The target is a bacterial MoaD family protein.

Target sequence: MVSVRFYSLLRLMLGREVVELPWEAGETVRSLVQRAEQAVGSPLSRKLLDGDGVLHTGTIILVNRRNIHHLEGLETPIRDGDTVALFPPGAGG

Starting minibinder sequence: SDLGFLYDSAVNEEAAEFAKKYGGEKFLNAVKQLKRDAKIAGMTRELFRANLEDLMKYFRERAKQ

Backbone model:
């Protein structure tokens, strides 16, 4: 299983802190966000990614407490038992 | 690792004033949670501010219901 944890406004908007998903071979941060979006029925990718599929400025994604900017970004491999934390960029005004 | 801006008295005063109009104790608890989230994420001052404004917008919209 992989845990996807929702922080900041995502937690409030979704009314939940976490979704558990079966791990799939070849999973990346990108594919996991898409699967989590389908599982919770809310447009997570629009809040986290821009129209080019790149992280919005201010989006923070952690894999086991490590920021993906220090890993392989959205293509970071996900392993069985990983925890992924999603922090949205906020409205910014 | 310097997150001192999370405890700035101006932020606390703003949150208290907003809570009087929108969400009361629920809003104040959400701000406490946001500060914990900011520590976990290592948010900058600017990112924390953007998230705080987003939180205020959320509570203001709920008050219209």
């Amino acid at each position: 299983m992989v845990s996807v944890r929702f922080y900041s406004l995502l937690r409030l908007m979704l009314g939940r802190e976490v979704v558990e998903l079966p791990w799939e071979a070849g999973e990346t941060v990108r594919s996991l966000v898409q699967r989590a979006e389908q599982a919770v029925g809310s447009p997570l990718s629009r809040k986290l990614l821009d129209g080019d599929g790149v992280l919005h400025t201010g989006t923070i994604i952690l894999v086991n407490r490590r920021n993906i900017h220090h890993l392989e970004g959205l293509e970071t491999p996900i392993r069985d038992g990983d925890t992924v934390a999603l922090f949205p960029p906020g409205a910014g005004g | 690792s310097d997150l001192g801006f999370l405890y700035d008295s101006a932020v606390n005063e703003e949150a208290a004033e907003f809570a009087k109009k929108y969400g009361g104790e629920k809003f104040l608890n959400a701000v406490k949670q946001l500060k914990r989230d900011a520590k976990i994420a290592g948010m900058t001052r600017e990112l924390f501010r953007a998230n705080l404004e987003d939180l205020m917008k959320y509570f203001r919209e709920r008050a219209k219901q």

However plausible they seem, all structures and binding effects described here are computed, not measured.

The first design makes the binder edits I40->F, L47->W and A50->L. I40, in helix 2, rests on target F87, while in helix 3 L47 lies against target G58, I60 and P89, and A50 grazes target P89 to G92. The result is a far poorer predicted binder than the start, which remains the running best. No reliable bound arrangement emerges. All three side chains grow, so crowding is a likely cause.

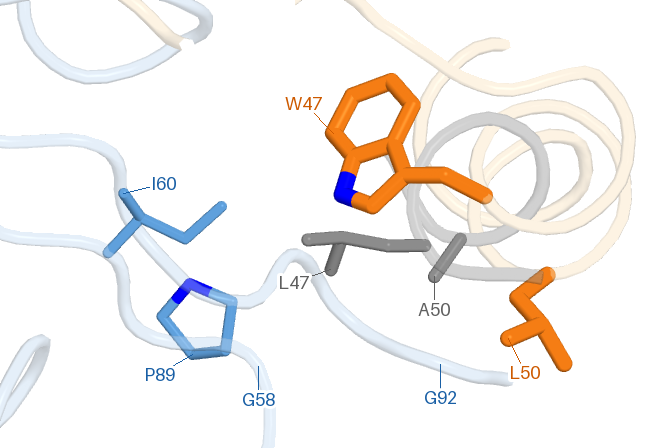
L47->W and A50->L laid onto the earlier pose near target G58, I60 and P89, with old side chains gray, new ones orange and target residues blue. The close-ups each come from a single predicted structure, whose polar contacts are dashed; the text goes by what most predictions agree on, which may be fewer bonds.

The second design alters helix 2 with Q33->W, L34->S and D37->E. Q33 leans on target R11, and L34 brushes target S8. D37 touches target Y7, hydrogen-bonds to the S8 backbone and forms a salt bridge with R11. This is a far poorer predicted binder, and it cannot be placed with confidence. Glutamate keeps the charge but may be too long for aspartate's bonding geometry, though either other edit could be responsible.

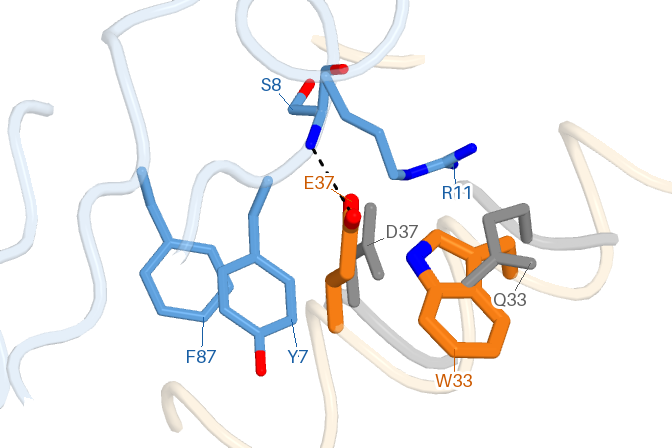
D37->E and Q33->W beside target Y7, S8, R11 and F87.

Next come Q33->E, E53->R and D54->E. Q33 contacts target R11, while in helix 3 E53 skims target G92 and G93, and D54 meets target L9, G90 and A91. The edits give a poorer predicted binder. E33 gains a salt bridge to target R11, R53 makes no lasting contact, and E54 keeps the old partners. These contacts do not explain the decline.

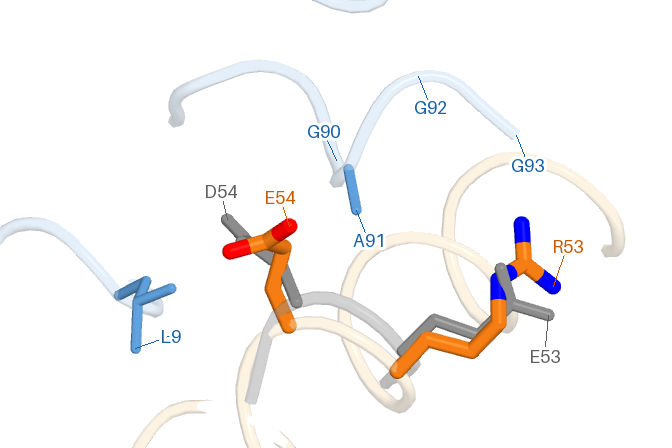
D54->E and E53->R with target L9 and G90 to G93.

The fourth design pairs D54->E, facing target L9, G90 and A91, with L47->A, which trims the leucine covering target G58, I60 and P89. It is a poorer predicted binder than the running best. A47 loses that patch, and E54 retains only target A91. Binder I40 gains contact with target Y7, and binder A50 and N51 form hydrogen bonds to target A91 and S8, respectively. The lost packing probably outweighs these gains.

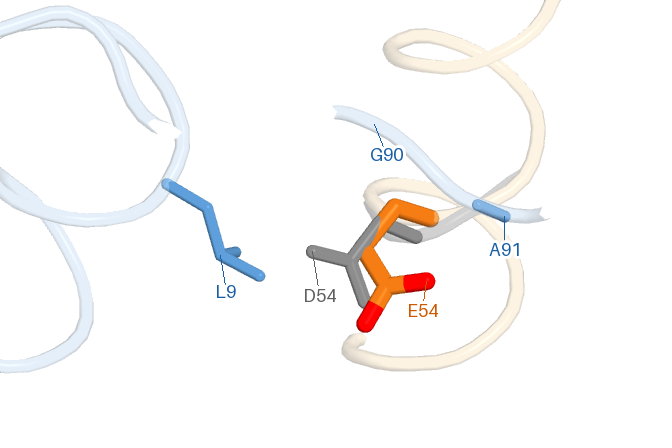
D54->E near target L9, G90 and A91.

In the fifth design, A41->G removes a helix 2 methyl group that touches target I60 and F87, and D54->A removes the carboxylate beside target L9, G90 and A91. A better predicted binder results, and both edits pass into the running best. G41 only grazes the target, A54 sits on target G90, and binder N51 gains a hydrogen bond to target S8. Taking a charge out of largely nonpolar surroundings may lower the cost of shedding water, and glycine may let the helix settle differently, but the two effects are not separated.

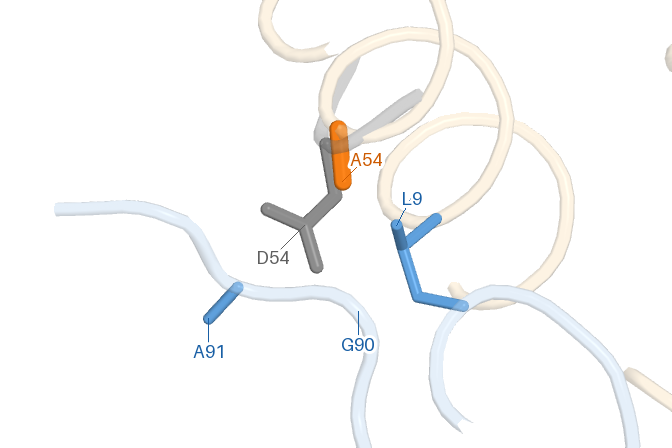
D54->A alongside target L9, G90 and A91.

On this background come A50->Y and L55->M, both in helix 3. A50 lightly touches target P89, G90 and A91, and L55 rests on target L9. The pair makes a poorer predicted binder. Y50 still only skims the loop, while M55 shifts to target L12. The aromatic ring seems to add bulk without useful packing, though the flexible methionine could also carry a cost.

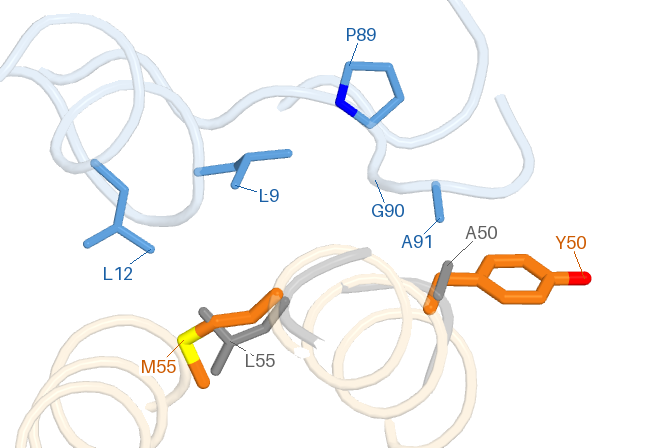
A50->Y and L55->M with target L9, L12 and P89 to A91.

The seventh design combines G41->A with N51->Q. G41 lies at the fringe of target I60, L62 and F87, and N51, in helix 3, hydrogen-bonds to target S8. Against the running best, this is a far poorer predicted binder. Yet A41 regains its packing, Q51 bonds to both target S8 and the P88 backbone, and binder D37 reaches target F87. The contacts leave the loss unexplained, although the larger residues might strain a close fit.

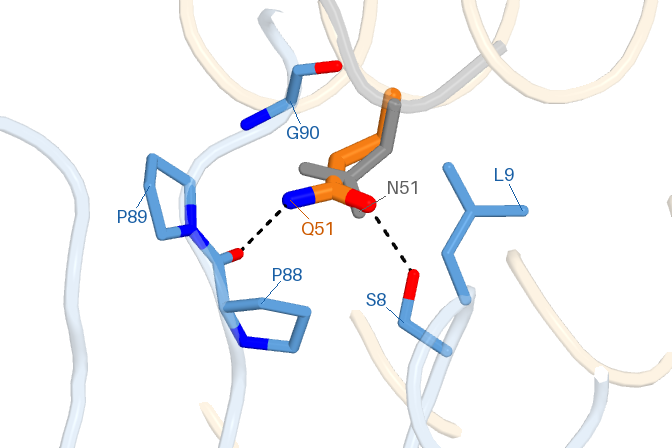
N51->Q among target S8, L9 and P88 to G90.

The next edits are L34->K, D37->L and M43->K. L34 brushes target S8, D37 engages target Y7, S8 and R11, and M43, in the loop after helix 2, grazes target S8, I60 and F87. The design is a far poorer predicted binder, with no dependable docking. Leucine cannot reproduce aspartate's polar bonds, which is a likely cause, though the added lysines may contribute.

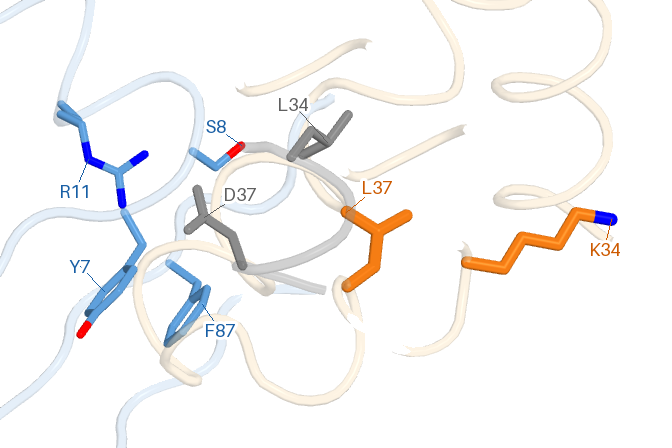
D37->L and L34->K overlaid on the earlier pose by target Y7, S8, R11 and F87.

The ninth design carries K21->R, Q33->R and L55->I. K21, in helix 1, has no stable target contact, Q33 now only just reaches target R11, and L55 lies on target L9. This is a better predicted binder, and it becomes the running best with all three edits. R21 stays off the interface, I55 meets target L12, and R33 lies along target R11 while forming a salt bridge with target E17. That bridge plausibly offsets repulsion between the arginines, but no edit can be credited alone.

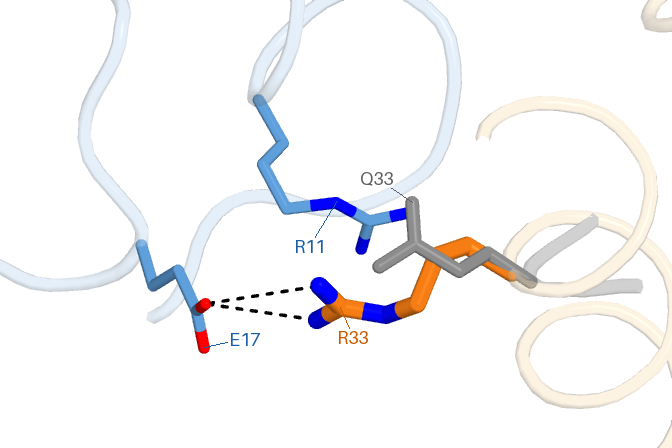
Q33->R with target R11 and E17.

Binder edits Y7->D, R36->E and T44->S follow, in helix 1, helix 2 and the subsequent loop. None of the old residues touches the target consistently. As a predicted binder, the design is about level with the running best, which is kept. The new residues also lack steady contacts, probably explaining the tolerance. Elsewhere, binder D37 gains a hydrogen bond to target S8 as N51 loses one, and binder M43 settles on target F87.

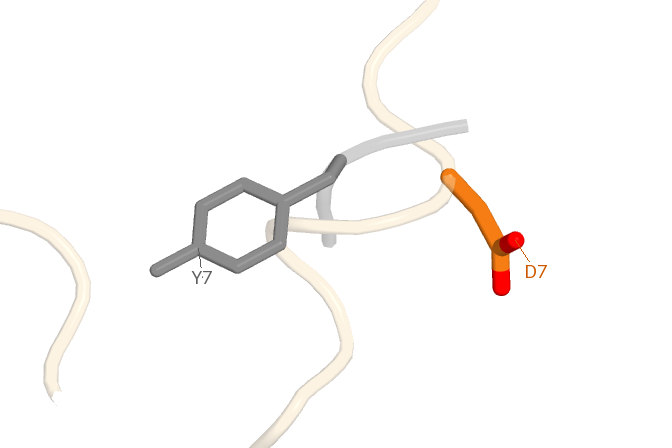
Binder edit Y7->D, with no target residue near enough to draw.

The eleventh design makes D37->T, L47->F and N51->D. D37 holds target Y7, S8 and R11, L47 covers target G58, I60 and P89, and N51 bonds to target S8. The outcome is a far poorer predicted binder whose position on the target is uncertain. Threonine cannot form the salt bridge, phenylalanine may fit the leucine site badly, and aspartate lacks asparagine's hydrogen-bond donor. Any of these could matter.

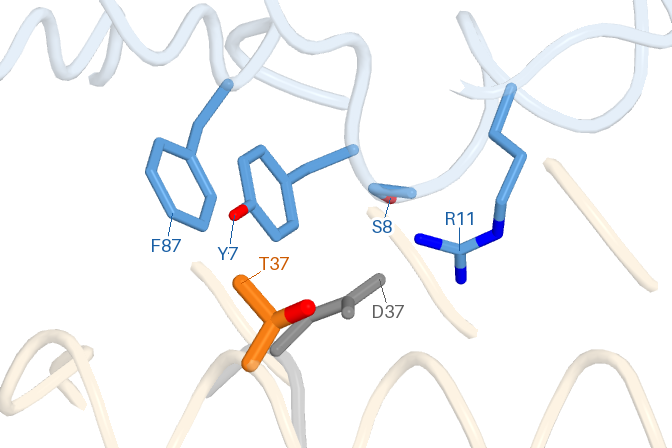
D37->T superimposed on the earlier pose near target Y7, S8, R11 and F87.

L47->N and Y58->A change opposite ends of helix 3. L47 sits on target G58, I60 and P89, and binder Y58 spans target L9, L12 and M13. Together they yield a far poorer predicted binder. N47 hydrogen-bonds to the backbone of target G58, A58 has no lasting contact, and the running best's backbone hydrogen bond between binder A50 and target A91 disappears. The new polar bond apparently cannot repay the lost hydrophobic packing.

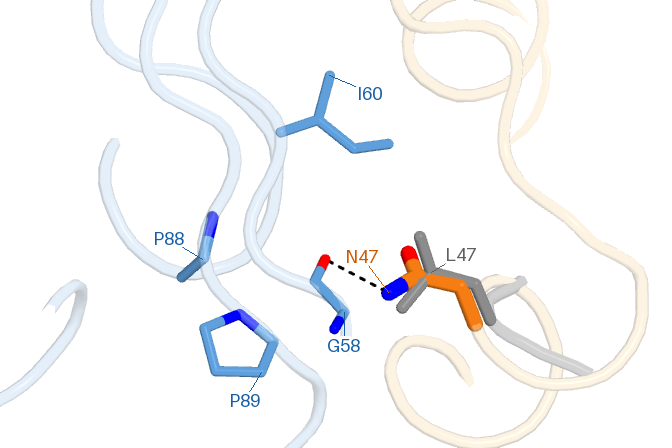
L47->N beside target G58, I60, P88 and P89.

The thirteenth design joins R33->K, D37->L and Y58->N. R33 contacts target R11 and E17, D37 engages target Y7, S8 and R11, and Y58 covers target L9, L12 and M13. It proves a far poorer predicted binder, and no convincing complex forms. Losing both the carboxylate and the aromatic ring probably weakens separate parts of the interface at once.

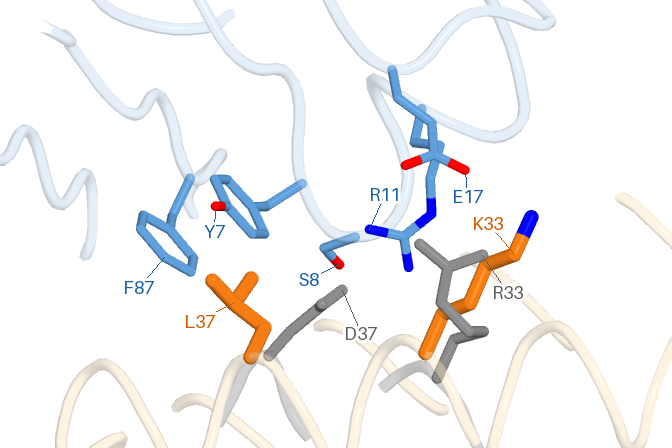
D37->L and R33->K laid onto the earlier pose by target Y7, S8, R11 and E17.

Another design applies R33->K and D37->L, at the residues facing target Y7, S8, R11 and E17, along with I55->R, where isoleucine touches target L12. This too is a far poorer predicted binder, without a trustworthy placement. Arginine may suit the nonpolar site badly, but every design containing D37->L fares this way, which points toward the missing aspartate without isolating it.

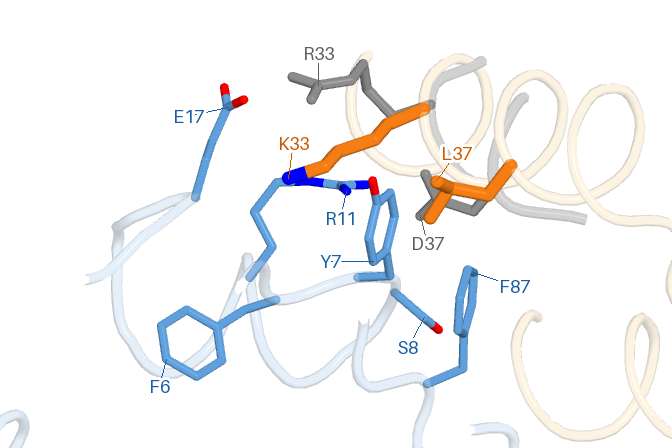
D37->L and R33->K overlaid on the earlier pose near target F6 to S8, R11 and E17.

The fifteenth design makes A50->V, A54->V and F59->L in helix 3. A50 shares a backbone hydrogen bond with target A91, A54 rests on target G90 and A91, and F59 grazes target L12. The result is a far poorer predicted binder. Both valines touch target G90, V54 adds target L9, and binder I55 gains target S8 and L9, while L59 has no steady partner. The contacts give no clear reason, but branched valines favor helices less than alanine does and may crowd the target loop.

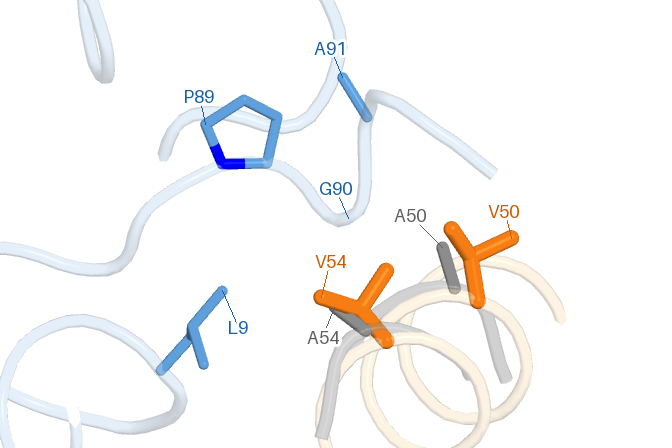
A54->V and A50->V with target L9 and P89 to A91.

In the sixteenth design, R33->E reverses the charge beside target R11 and E17, and G41->M adds a side chain where glycine skims target I60, L62 and F87. It is a far poorer predicted binder, and its binding mode is unresolved. Target E17 may repel E33, but glutamate here paired with target R11 in an earlier design, so crowding by methionine is at least as plausible.

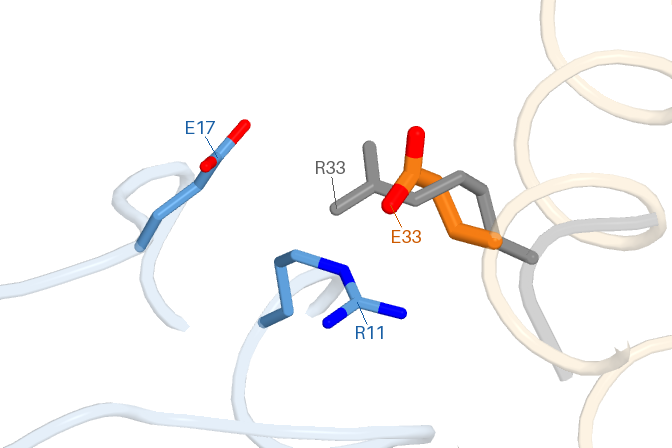
R33->E near target R11 and E17.

The overall best is the ninth design, a far better predicted binder than the start, with a confidently modelled interface. It carries K21->R, Q33->R, A41->G, D54->A and L55->I.

Final sequence: SDLGFLYDSAVNEEAAEFAKRYGGEKFLNAVKRLKRDAKIGGMTRELFRANLEAIMKYFRERAKQ

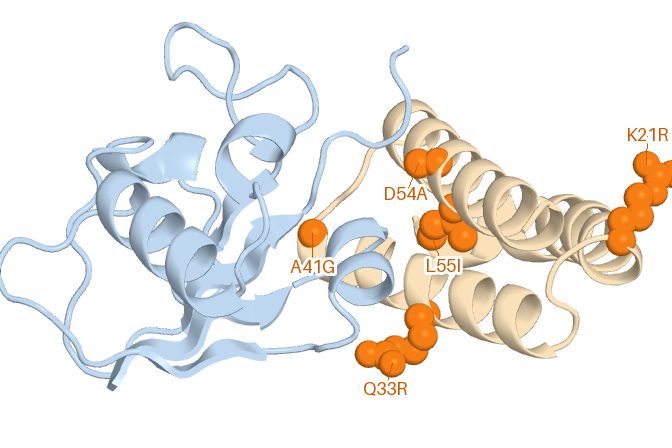
The whole final complex, with the target pale blue, the binder pale orange and side chains that differ from the start as orange spheres.

For this target, the predictions favor a polar anchor surrounded by closely fitted nonpolar packing. Binder D37 appears to be the anchor, bonding to the target's S8 backbone and R11. Arginine at binder position 33 reaches target E17, and asparagine at 51 bonds to target S8. The favored hydrophobic residues are I40 against target Y7 and F87, L47 against target G58, I60 and P89, I55 against target L12, and Y58 across target L9, L12 and M13. Small residues are preferred at binder position 41, where glycine faces target I60 and F87, and at 50 and 54, where alanines meet the target's glycine-rich tail.

The predictions argue against replacing binder D37, shrinking L47 or Y58, putting an aromatic ring at 47, adding bulk at 41, 50 or 54, or leaving an acid at 54. Because the edits came in groups, each of these preferences is an inference.